# Reshaping a nanobody against 2-C-methyl-D-erythritol 4-phosphate cytidylyltransferase

A tryptophan on a β-strand marked the site studied here, a mixed hydrophobic and charged surface on the 2-C-methyl-D-erythritol 4-phosphate cytidylyltransferase of *Alginatibacterium sediminis*. All structures and binding effects came from computation, not measurement.

Target sequence: MTLISFTAVIPAAGIGQRMQSKQAKQYMQLQGKSVLEHTLAVFDTHPLVSEIIVVVSPNDVEFEKMAVQLSTPLKTVLGGDERYDSVLAGLKSLPSHRWVLIHDAARPCLRTSDITRLIDSLEHFKHGAILASKVRDTMKRGDFEARIETTVERNQLWHAQTPQLFKSELLTEAIESALAAGIGLTDEAQAMEFAGYAVGLVEGHDDNLKITRPNDLALAQFYLDNQLGNKHA

Starting nanobody: QVQLVESGGGLVQAEGSLRLSCLVSGDIFSDYSVGWYRQAPGKQREFVARIFPGGNIDYADSVRGRFTISKDNSKKTLYLQMGSLQPEDTAVYYCRLDGYPDYWGQGTQVTVSS

Modelled complex:
């Protein structure tokens, strides 16, 4: 029986390195390694991930300085101005017909077991699936004056996470079609939805946070400490 | 049990036409991308045309305007209408379904004589 292998695509051409901070969030230090190093390590340890594509800014001078040492083959690809440009660059660098795990560079607490569960879901979700978490709080839609417009029914509402798992050529076609139609994409699943594909939801863990604010580093530290075995030990 | 069976290959003179068919056994025909690939002797297998599940179509530049891909979901059959054939189109043509896993046909020979 031939095992199917997967490629991780990590868009890391983040805009943050050009904002108030001199350092993009994926290069911030967490337990003596960058956030990006923690993120890459998760895919390096997964037995079905056979390749890692890191998409970097053309102006990125930080990635080479890290001198990453992984067992899984890794290559870099130059990205563009937007997330979807960087995702497309990564997808187009592939030789053909790969299942791809698109994952945020700033999500260092992903569990390898959740990658496995996402992959296993392909028996059920033929066009792909994403990690997600159920909404627990009451949700309100507000107006431009910050008044409550309505309460949104939270049954069947989910927070989207990554990885997002799709066949590379199908995702490429979906992203290009959505962009040609003027759709403002926020994630890869949205392109697949616009193309009319049924995308699966696989419940992930609350500790799969995206680092976006200063307090998130401390929380990520706490989660990594509690997970034990999140590294190559 | 998914099987892909190509037919319609053969010998044709340059500038001629052929129509290839691929019958797919199994309920997954409409769920996945389906397409045609070809392999000339001593060369790597190359993409020819595909239909995505949503209906959009993609062609290799070398065949655009000369070949037409279509499918019939009710008959679970993929077609390739090949026109203006040239000796360079000589190859074994394979039907492919991009699933989980991927499926390939055994191929059908197309030979274009000058």
């Amino acid at each position: 029986m031939t095992l199917i292998s997967f490629t991780a695509v990590i868009p890391a051409a983040g805009i943050g390195q050009r904002m108030q901070s001199k350092q993009a969030k994926q290069y911030m230090q967490l337990q003596g390694k960058s956030v990006l190093e923690h993120t890459l390590a998760v895919f390096d340890t997964h037995p079905l991930v056979s390749e890692i594509i890191v998409v970097v800014s053309p102006n990125d001078v930080e990635f080479e300085k890290m001198a990453v040492q992984l067992s899984t083959p890794l290559k870099t690809v130059l990205g563009g101005d937007e997330r979807y440009d960087s995702v497309l660059a990564g997808l187009k660098s592939l030789p053909s017909h790969r299942w791809v795990l698109i994952h945020d560079a700033a999500r260092p607490c992903l569990r390898t077991s959740d990658i496995t569960r996402l992959i296993d879901s392909l028996e059920h979700f033929k066009h792909g699936a994403i990690l997600a978490s159920k909404v627990r709080d009451t949700m309100k839609r507000g107006d431009f004056e910050a008044r409550i417009e309505t309460t949104v029914e939270r049954n069947q509402l989910w927070h989207a996470q990554t990885p997002q798992l799709f066949k590379s050529e199908l995702l490429t076609e979906a992203i290009e079609s959505a962009l040609a139609a003027g759709i403002g994409l926020t994630d890869e699943a949205q392109a697949m939805e616009f193309a009319g594909y049924a995308v699966g939801l696989v419940e992930g863990h609350d500790d799969n946070l995206k680092i976006t604010r200063p307090n998130d580093l401390a929380l990520a530290q706490f989660y990594l400490d509690n997970q034990l075995g999140n590294k190559h030990a | 049990q998914v099987q892909l069976v190509e037919s319609g290959g053969g010998l044709v003179q340059a500038e001629g036409s052929l129509r290839l068919s691929c019958l797919v056994s199994g309920d997954i025909f409409s769920d996945y991308s389906v397409g045609w690939y070809r392999q000339a002797p001593g060369k790597q297998r190359e993409f020819v045309a595909r239909i995505f599940p949503g209906g959009n179509i993609d062609y290799a530049d070398s065949v655009r305007g000369r070949f037409t891909i279509s499918k019939d979901n009710s008959k679970k059959t993929l077609y390739l209408q090949m026109g203006s054939l040239q000796p360079e189109d000589t190859a074994v043509y394979y039907c492919r379904l991009d699933g989980y896993p991927d499926y390939w046909g055994q191929g059908t020979q197309v030979t274009v004589s000058s």

Numbering ran sequentially along each chain, not by an antibody scheme. Every change was made to the binder, starting from the running best.

## 1. Phe52→Tyr/Pro53→Lys

With Phe52→Tyr/Pro53→Lys, predicted engagement with the target faded sharply. In CDR2, Phe52 had rested against target Glu169, Leu170 and Glu173, and Pro53 against target Leu170 and Tyr197. The variant could not be placed reliably, and neither change could be singled out.

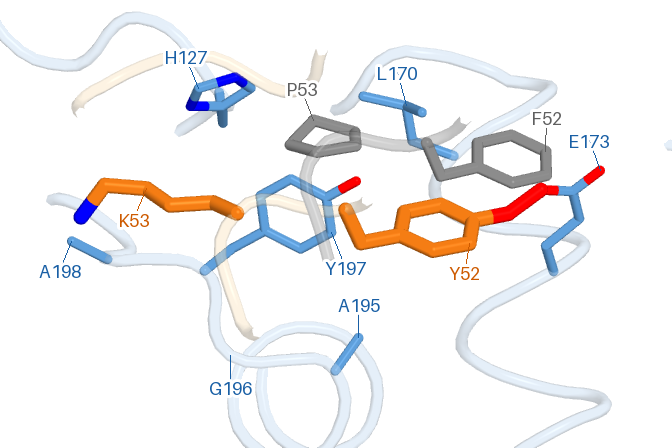
Phe52→Tyr/Pro53→Lys, with old side chains gray, new ones orange, and target residues including Leu170, Glu173 and Tyr197 blue. In every panel, a dashed line is a polar contact in that particular model; the text goes by what most predictions agree on, which may be fewer bonds.

## 2. Asp98→Arg/Tyr100→Phe

Predicted affinity for Asp98→Arg/Tyr100→Phe barely departed from the running best, which was retained. The pose, however, changed. In CDR3, Asp98 had hydrogen-bonded to target His97 while lying near the like-charged target Glu169; Arg98 instead formed a salt bridge with target Glu173. Ring 100 left target Ile4, Phe6, Trp99 and Leu122 for His97 and Lys167. Better charge pairing may have offset lost hydrophobic burial.

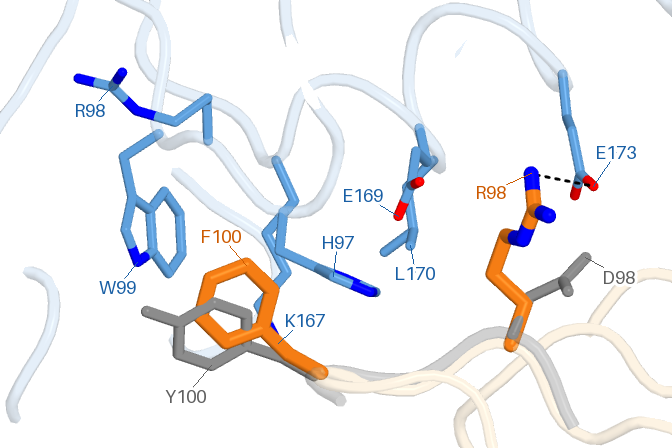
Asp98→Arg/Tyr100→Phe near target His97, Lys167 and Glu173, with the old binder laid onto the new pose.

## 3. Pro53→Arg/Tyr100→Phe

Pro53→Arg/Tyr100→Phe was computed to be roughly neutral for binding and was not kept. Arg53 exchanged contact with target Leu170 for a hydrogen bond to the target Gly196 backbone. Phe100 stayed against target Ile4, Trp99 and Leu122, suggesting that this packing did not require a hydroxyl. Elsewhere, binder Asn56 gained a hydrogen bond while binder Asp31 and Gly54 lost theirs.

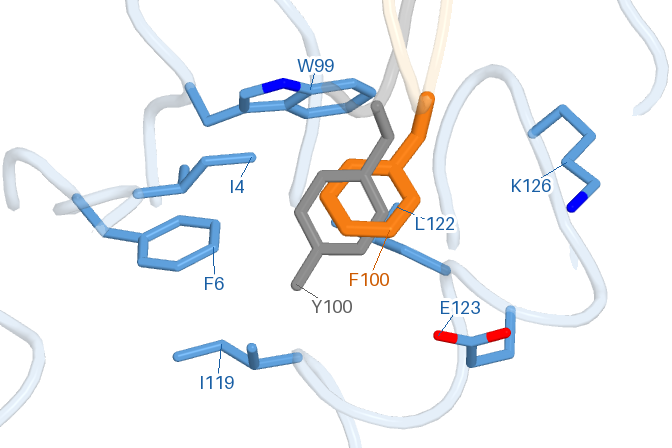
Tyr100→Phe among target Ile4, Trp99, Leu122 and Lys126.

## 4. Asp31→Asn/Pro53→Phe

There was reason to expect much weaker binding from Asp31→Asn/Pro53→Phe. Asp31, in CDR1, had leaned on target Lys126 and made a backbone hydrogen bond to target His127. Losing its charge, or crowding target Tyr197 with a rigid ring at binder position 53, may have mattered, but no dependable pose emerged.

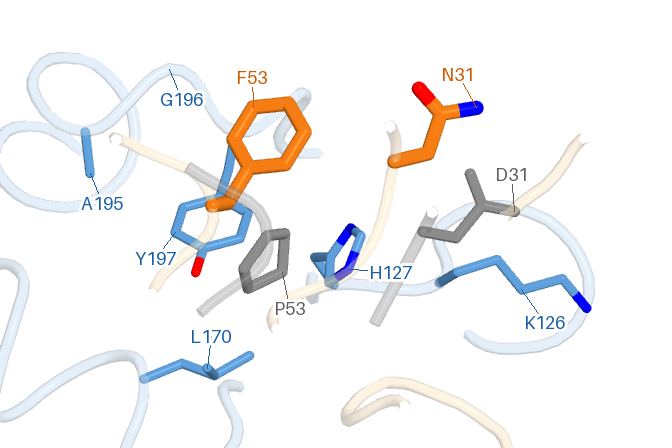
Asp31→Asn/Pro53→Phe near target Lys126, His127 and Tyr197.

## 5. Asp31→Tyr/Asp102→Asn

The Asp31→Tyr/Asp102→Asn variant's modelled engagement fell steeply, and its placement was uncertain. Both changes removed an acid beside a target lysine: Asp31 had touched Lys126, and Asp102, in CDR3, had formed a salt bridge with Lys167. Lost electrostatic attraction was a plausible cause.

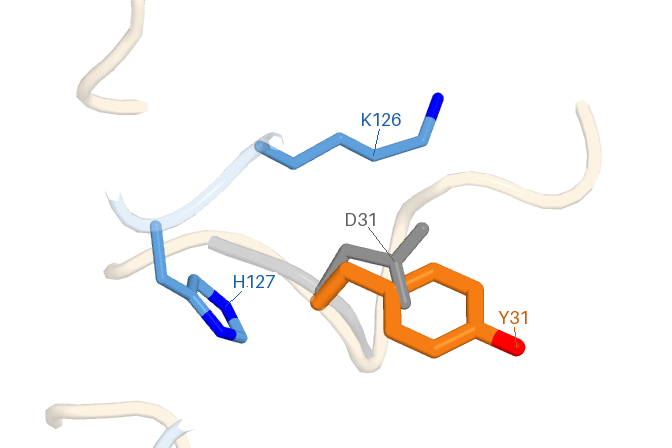
Asp31→Tyr near target Lys126 and His127, with the variant laid onto the earlier pose.

## 6. Tyr32→Phe/Asp102→Glu

Computed affinity for Tyr32→Phe/Asp102→Glu declined far below the running best. Tyr32, in CDR1, had lain against target Lys126. Deleting its hydroxyl and lengthening the acid paired with target Lys167 were conservative changes, yet they left no credible pose, and the contacts did not explain so large a loss.

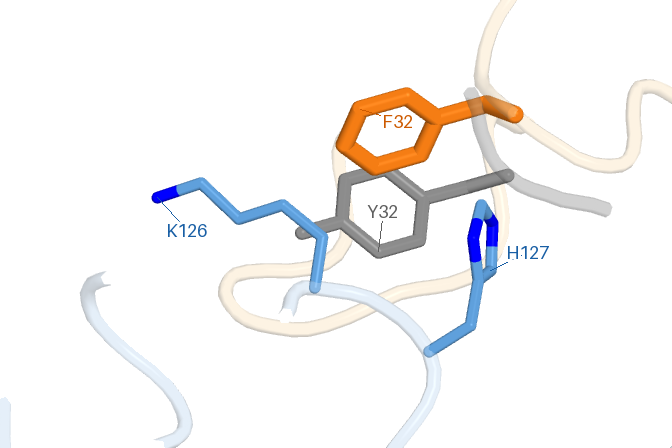
Tyr32→Phe beside target Lys126 and His127.

## 7. Pro53→Lys/Asp98→Asn

Pro53→Lys/Asp98→Asn was predicted to be favorable for binding and became the running best. Lys53 lay against target Gly196 and Tyr197. Asn98 left target His97, hydrogen-bonded to target Lys167, Glu169 and, through its backbone, His127, and touched target Leu170. The neutral amide probably relieved repulsion from Glu169, although its contribution was not isolated.

Elsewhere, binder Arg96 gained a salt bridge with target Glu169, and binder Gly54 a backbone hydrogen bond with target Ala195. Binder Tyr32 shifted from target Lys126 to His127, while framework Tyr37 lost its hydrogen bond to target His97.

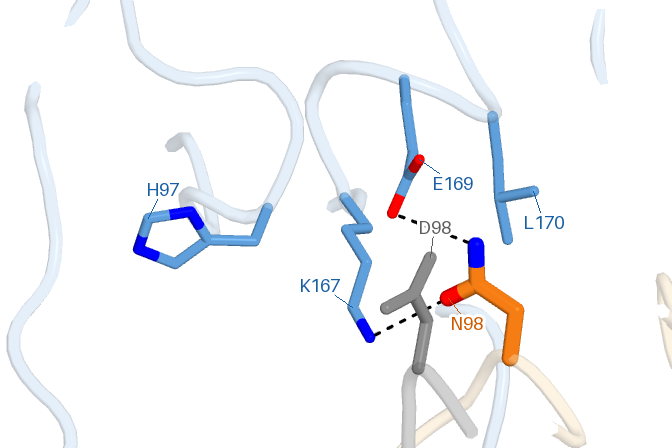
Asp98→Asn among target His97, Lys167, Glu169 and Leu170.

## 8. Lys53→Asn/Tyr100→Asp

Lys53→Asn/Tyr100→Asp was expected to make binding far weaker. In the running best, Tyr100 nestled against target Ile4, Trp99, Leu122 and Lys126. A small acid probably suited this largely nonpolar patch poorly, and Asn53 offered less reach toward target Tyr197, though no reliable pose confirmed either idea.

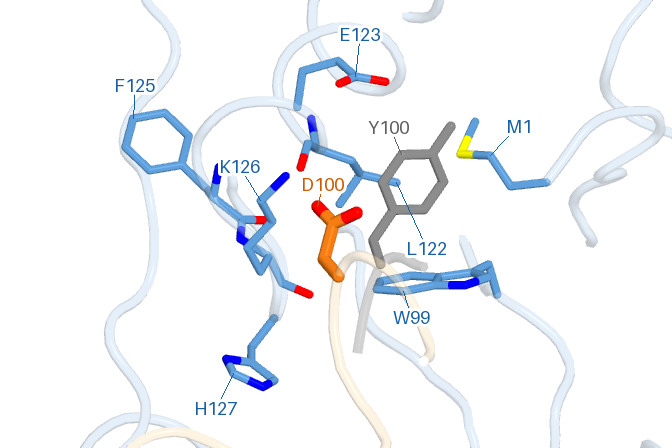
Tyr100→Asp near target Trp99, Leu122 and Lys126, with the variant laid onto the earlier pose.

## 9. Asn98→Asp/Asp102→Tyr

With Asn98→Asp/Asp102→Tyr, predicted engagement dropped greatly, leaving the pose unresolved. This round restored the acid near target Glu169 and removed the one paired with target Lys167, so both changes may have worsened the charge match.

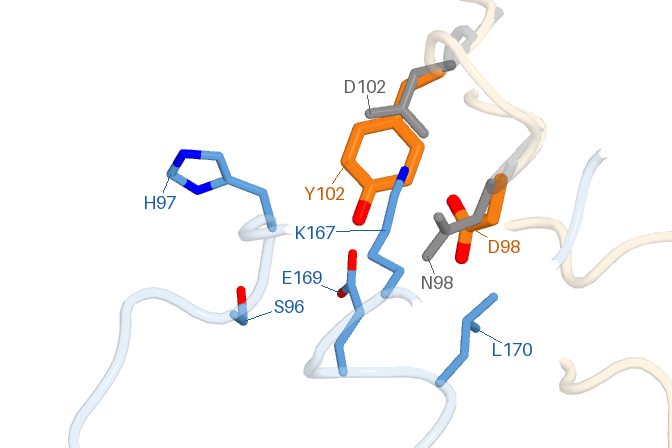
Asn98→Asp/Asp102→Tyr near target Lys167 and Glu169, with the variant laid onto the earlier pose.

## 10. Tyr32→Leu/Ser33→Thr

Modelled affinity for Tyr32→Leu/Ser33→Thr fell far short of the running best. In CDR1, Tyr32 had rested on target His127, while Ser33 only grazed target Leu170 and Tyr197. Losing the ring or adding a branched neighbor may have disturbed the loop, but the complex was too uncertain to tell.

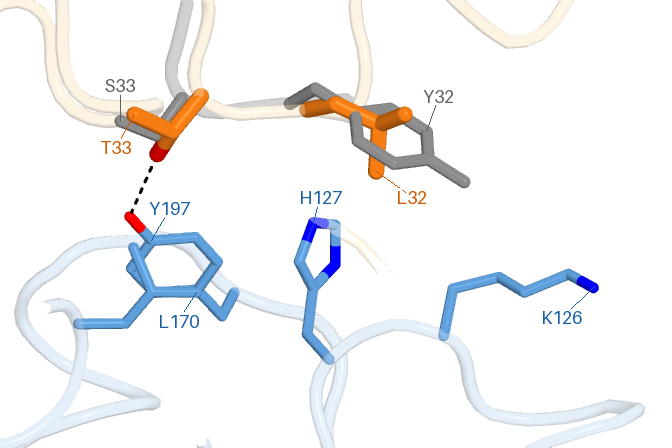
Tyr32→Leu/Ser33→Thr near target His127, Leu170 and Tyr197.

## 11. Tyr32→Ala/Tyr100→Asn

Tyr32→Ala/Tyr100→Asn was computed to be strongly unfavorable for binding, with no trustworthy pose. It removed the rings that had covered target His127 and the target Trp99 patch, and the smaller replacements presumably buried too little surface.

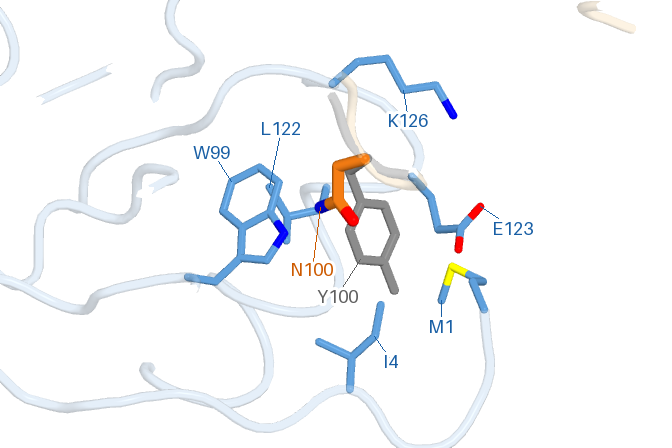
Tyr100→Asn near target Ile4, Trp99 and Leu122, with the variant laid onto the earlier pose.

## 12. Arg50→Asn/Gly54→Ser

There was reason to expect stronger binding from Arg50→Asn/Gly54→Ser, and both CDR2 changes were carried forward. Arg50 had formed a salt bridge with target Glu169, whereas Asn50 made no lasting contact. Ser54 kept the backbone bond to target Ala195, packed against that residue and added a hydrogen bond to target Glu173. These gains may have outweighed the lost bridge, since binder Arg96 still paired with Glu169, but neither change was tested alone.

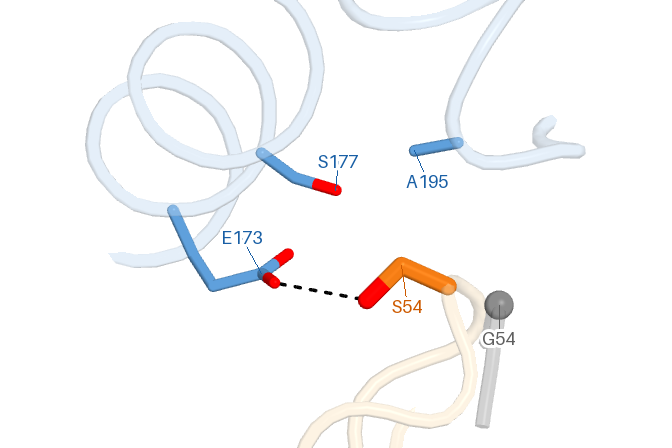
Gly54→Ser beside target Glu173, Ser177 and Ala195.

## 13. Ser33→Trp/Tyr100→Leu

The Ser33→Trp/Tyr100→Leu variant's predicted engagement weakened severely, and it found no convincing placement. Leucine, although hydrophobic, lacked the flat face that Tyr100 had offered the target Trp99 patch. Alternatively, tryptophan may have been too bulky near target Leu170 and Tyr197.

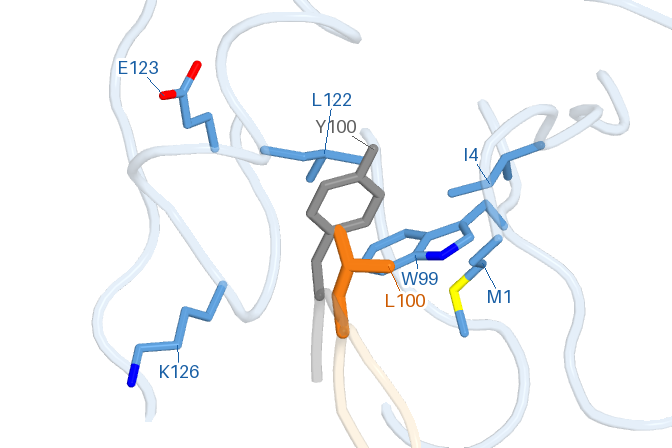
Tyr100→Leu among target Ile4, Trp99 and Leu122.

## 14. Asp31→Tyr/Tyr32→Phe

Predicted affinity for Asp31→Tyr/Tyr32→Phe showed a large decline from the running best. Binder residue 31 still only brushed target His127 and Tyr197, and Phe32 met His127 as tyrosine had. The contacts therefore left the decline unexplained.

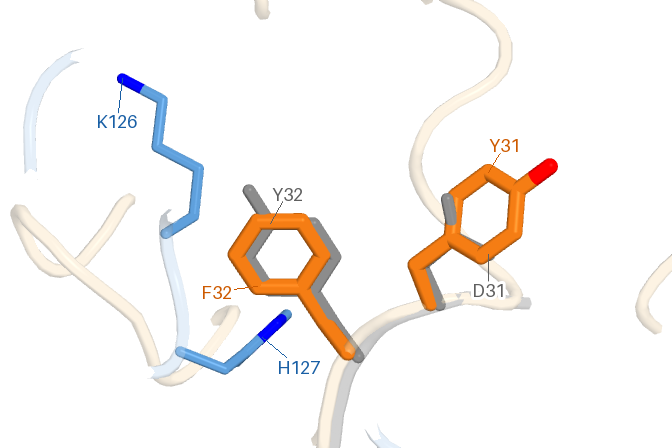
Asp31→Tyr/Tyr32→Phe beside target Lys126 and His127.

## 15. Lys53→Leu/Tyr100→Trp

Lys53→Leu/Tyr100→Trp was modelled as highly unfavorable for binding. A branched side chain replaced the flexible lysine against target Gly196 and Tyr197, and a larger ring replaced tyrosine beside target Trp99. Either may have fitted poorly; no secure pose distinguished them.

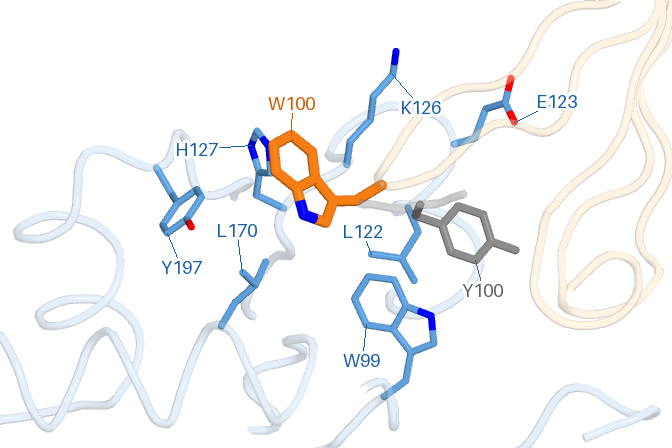
Tyr100→Trp near target Trp99, Leu122 and Lys126.

## What the target favored

The best design came from round 12 and carried Arg50→Asn/Pro53→Lys/Gly54→Ser/Asp98→Asn. Its interface was confidently modelled, and it was predicted to bind far better than the start.

Final sequence: QVQLVESGGGLVQAEGSLRLSCLVSGDIFSDYSVGWYRQAPGKQREFVANIFKSGNIDYADSVRGRFTISKDNSKKTLYLQMGSLQPEDTAVYYCRLNGYPDYWGQGTQVTVSS

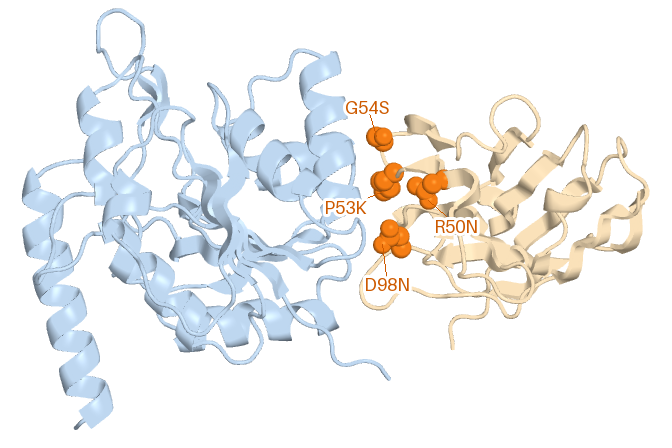
The final complex, with the target pale blue, the binder pale orange and side chains differing from the start as orange spheres.

In CDR3, the predictions favored Tyr100 against target Ile4, Trp99, Leu122 and Lys126, with phenylalanine apparently tolerated. They also favored a neutral amide at binder position 98 between target Lys167 and Glu169, whose charges were met by binder Asp102 and Arg96, respectively.

In CDR2, they favored Phe52 over target Leu170, a long, flexible basic residue at binder position 53 along target Tyr197, and small polar residues, Ser54 and Asn56, bonding to target Glu173. In CDR1, Tyr32 covered target His127.

The predictions disfavored variants that replaced binder Asp31, Tyr32, Ser33, Phe52 or Asp102, even conservatively, or that put a small polar, aliphatic or oversized side chain at binder position 100. Because changes always came in pairs, these cautions applied more firmly to the combinations than to any single position.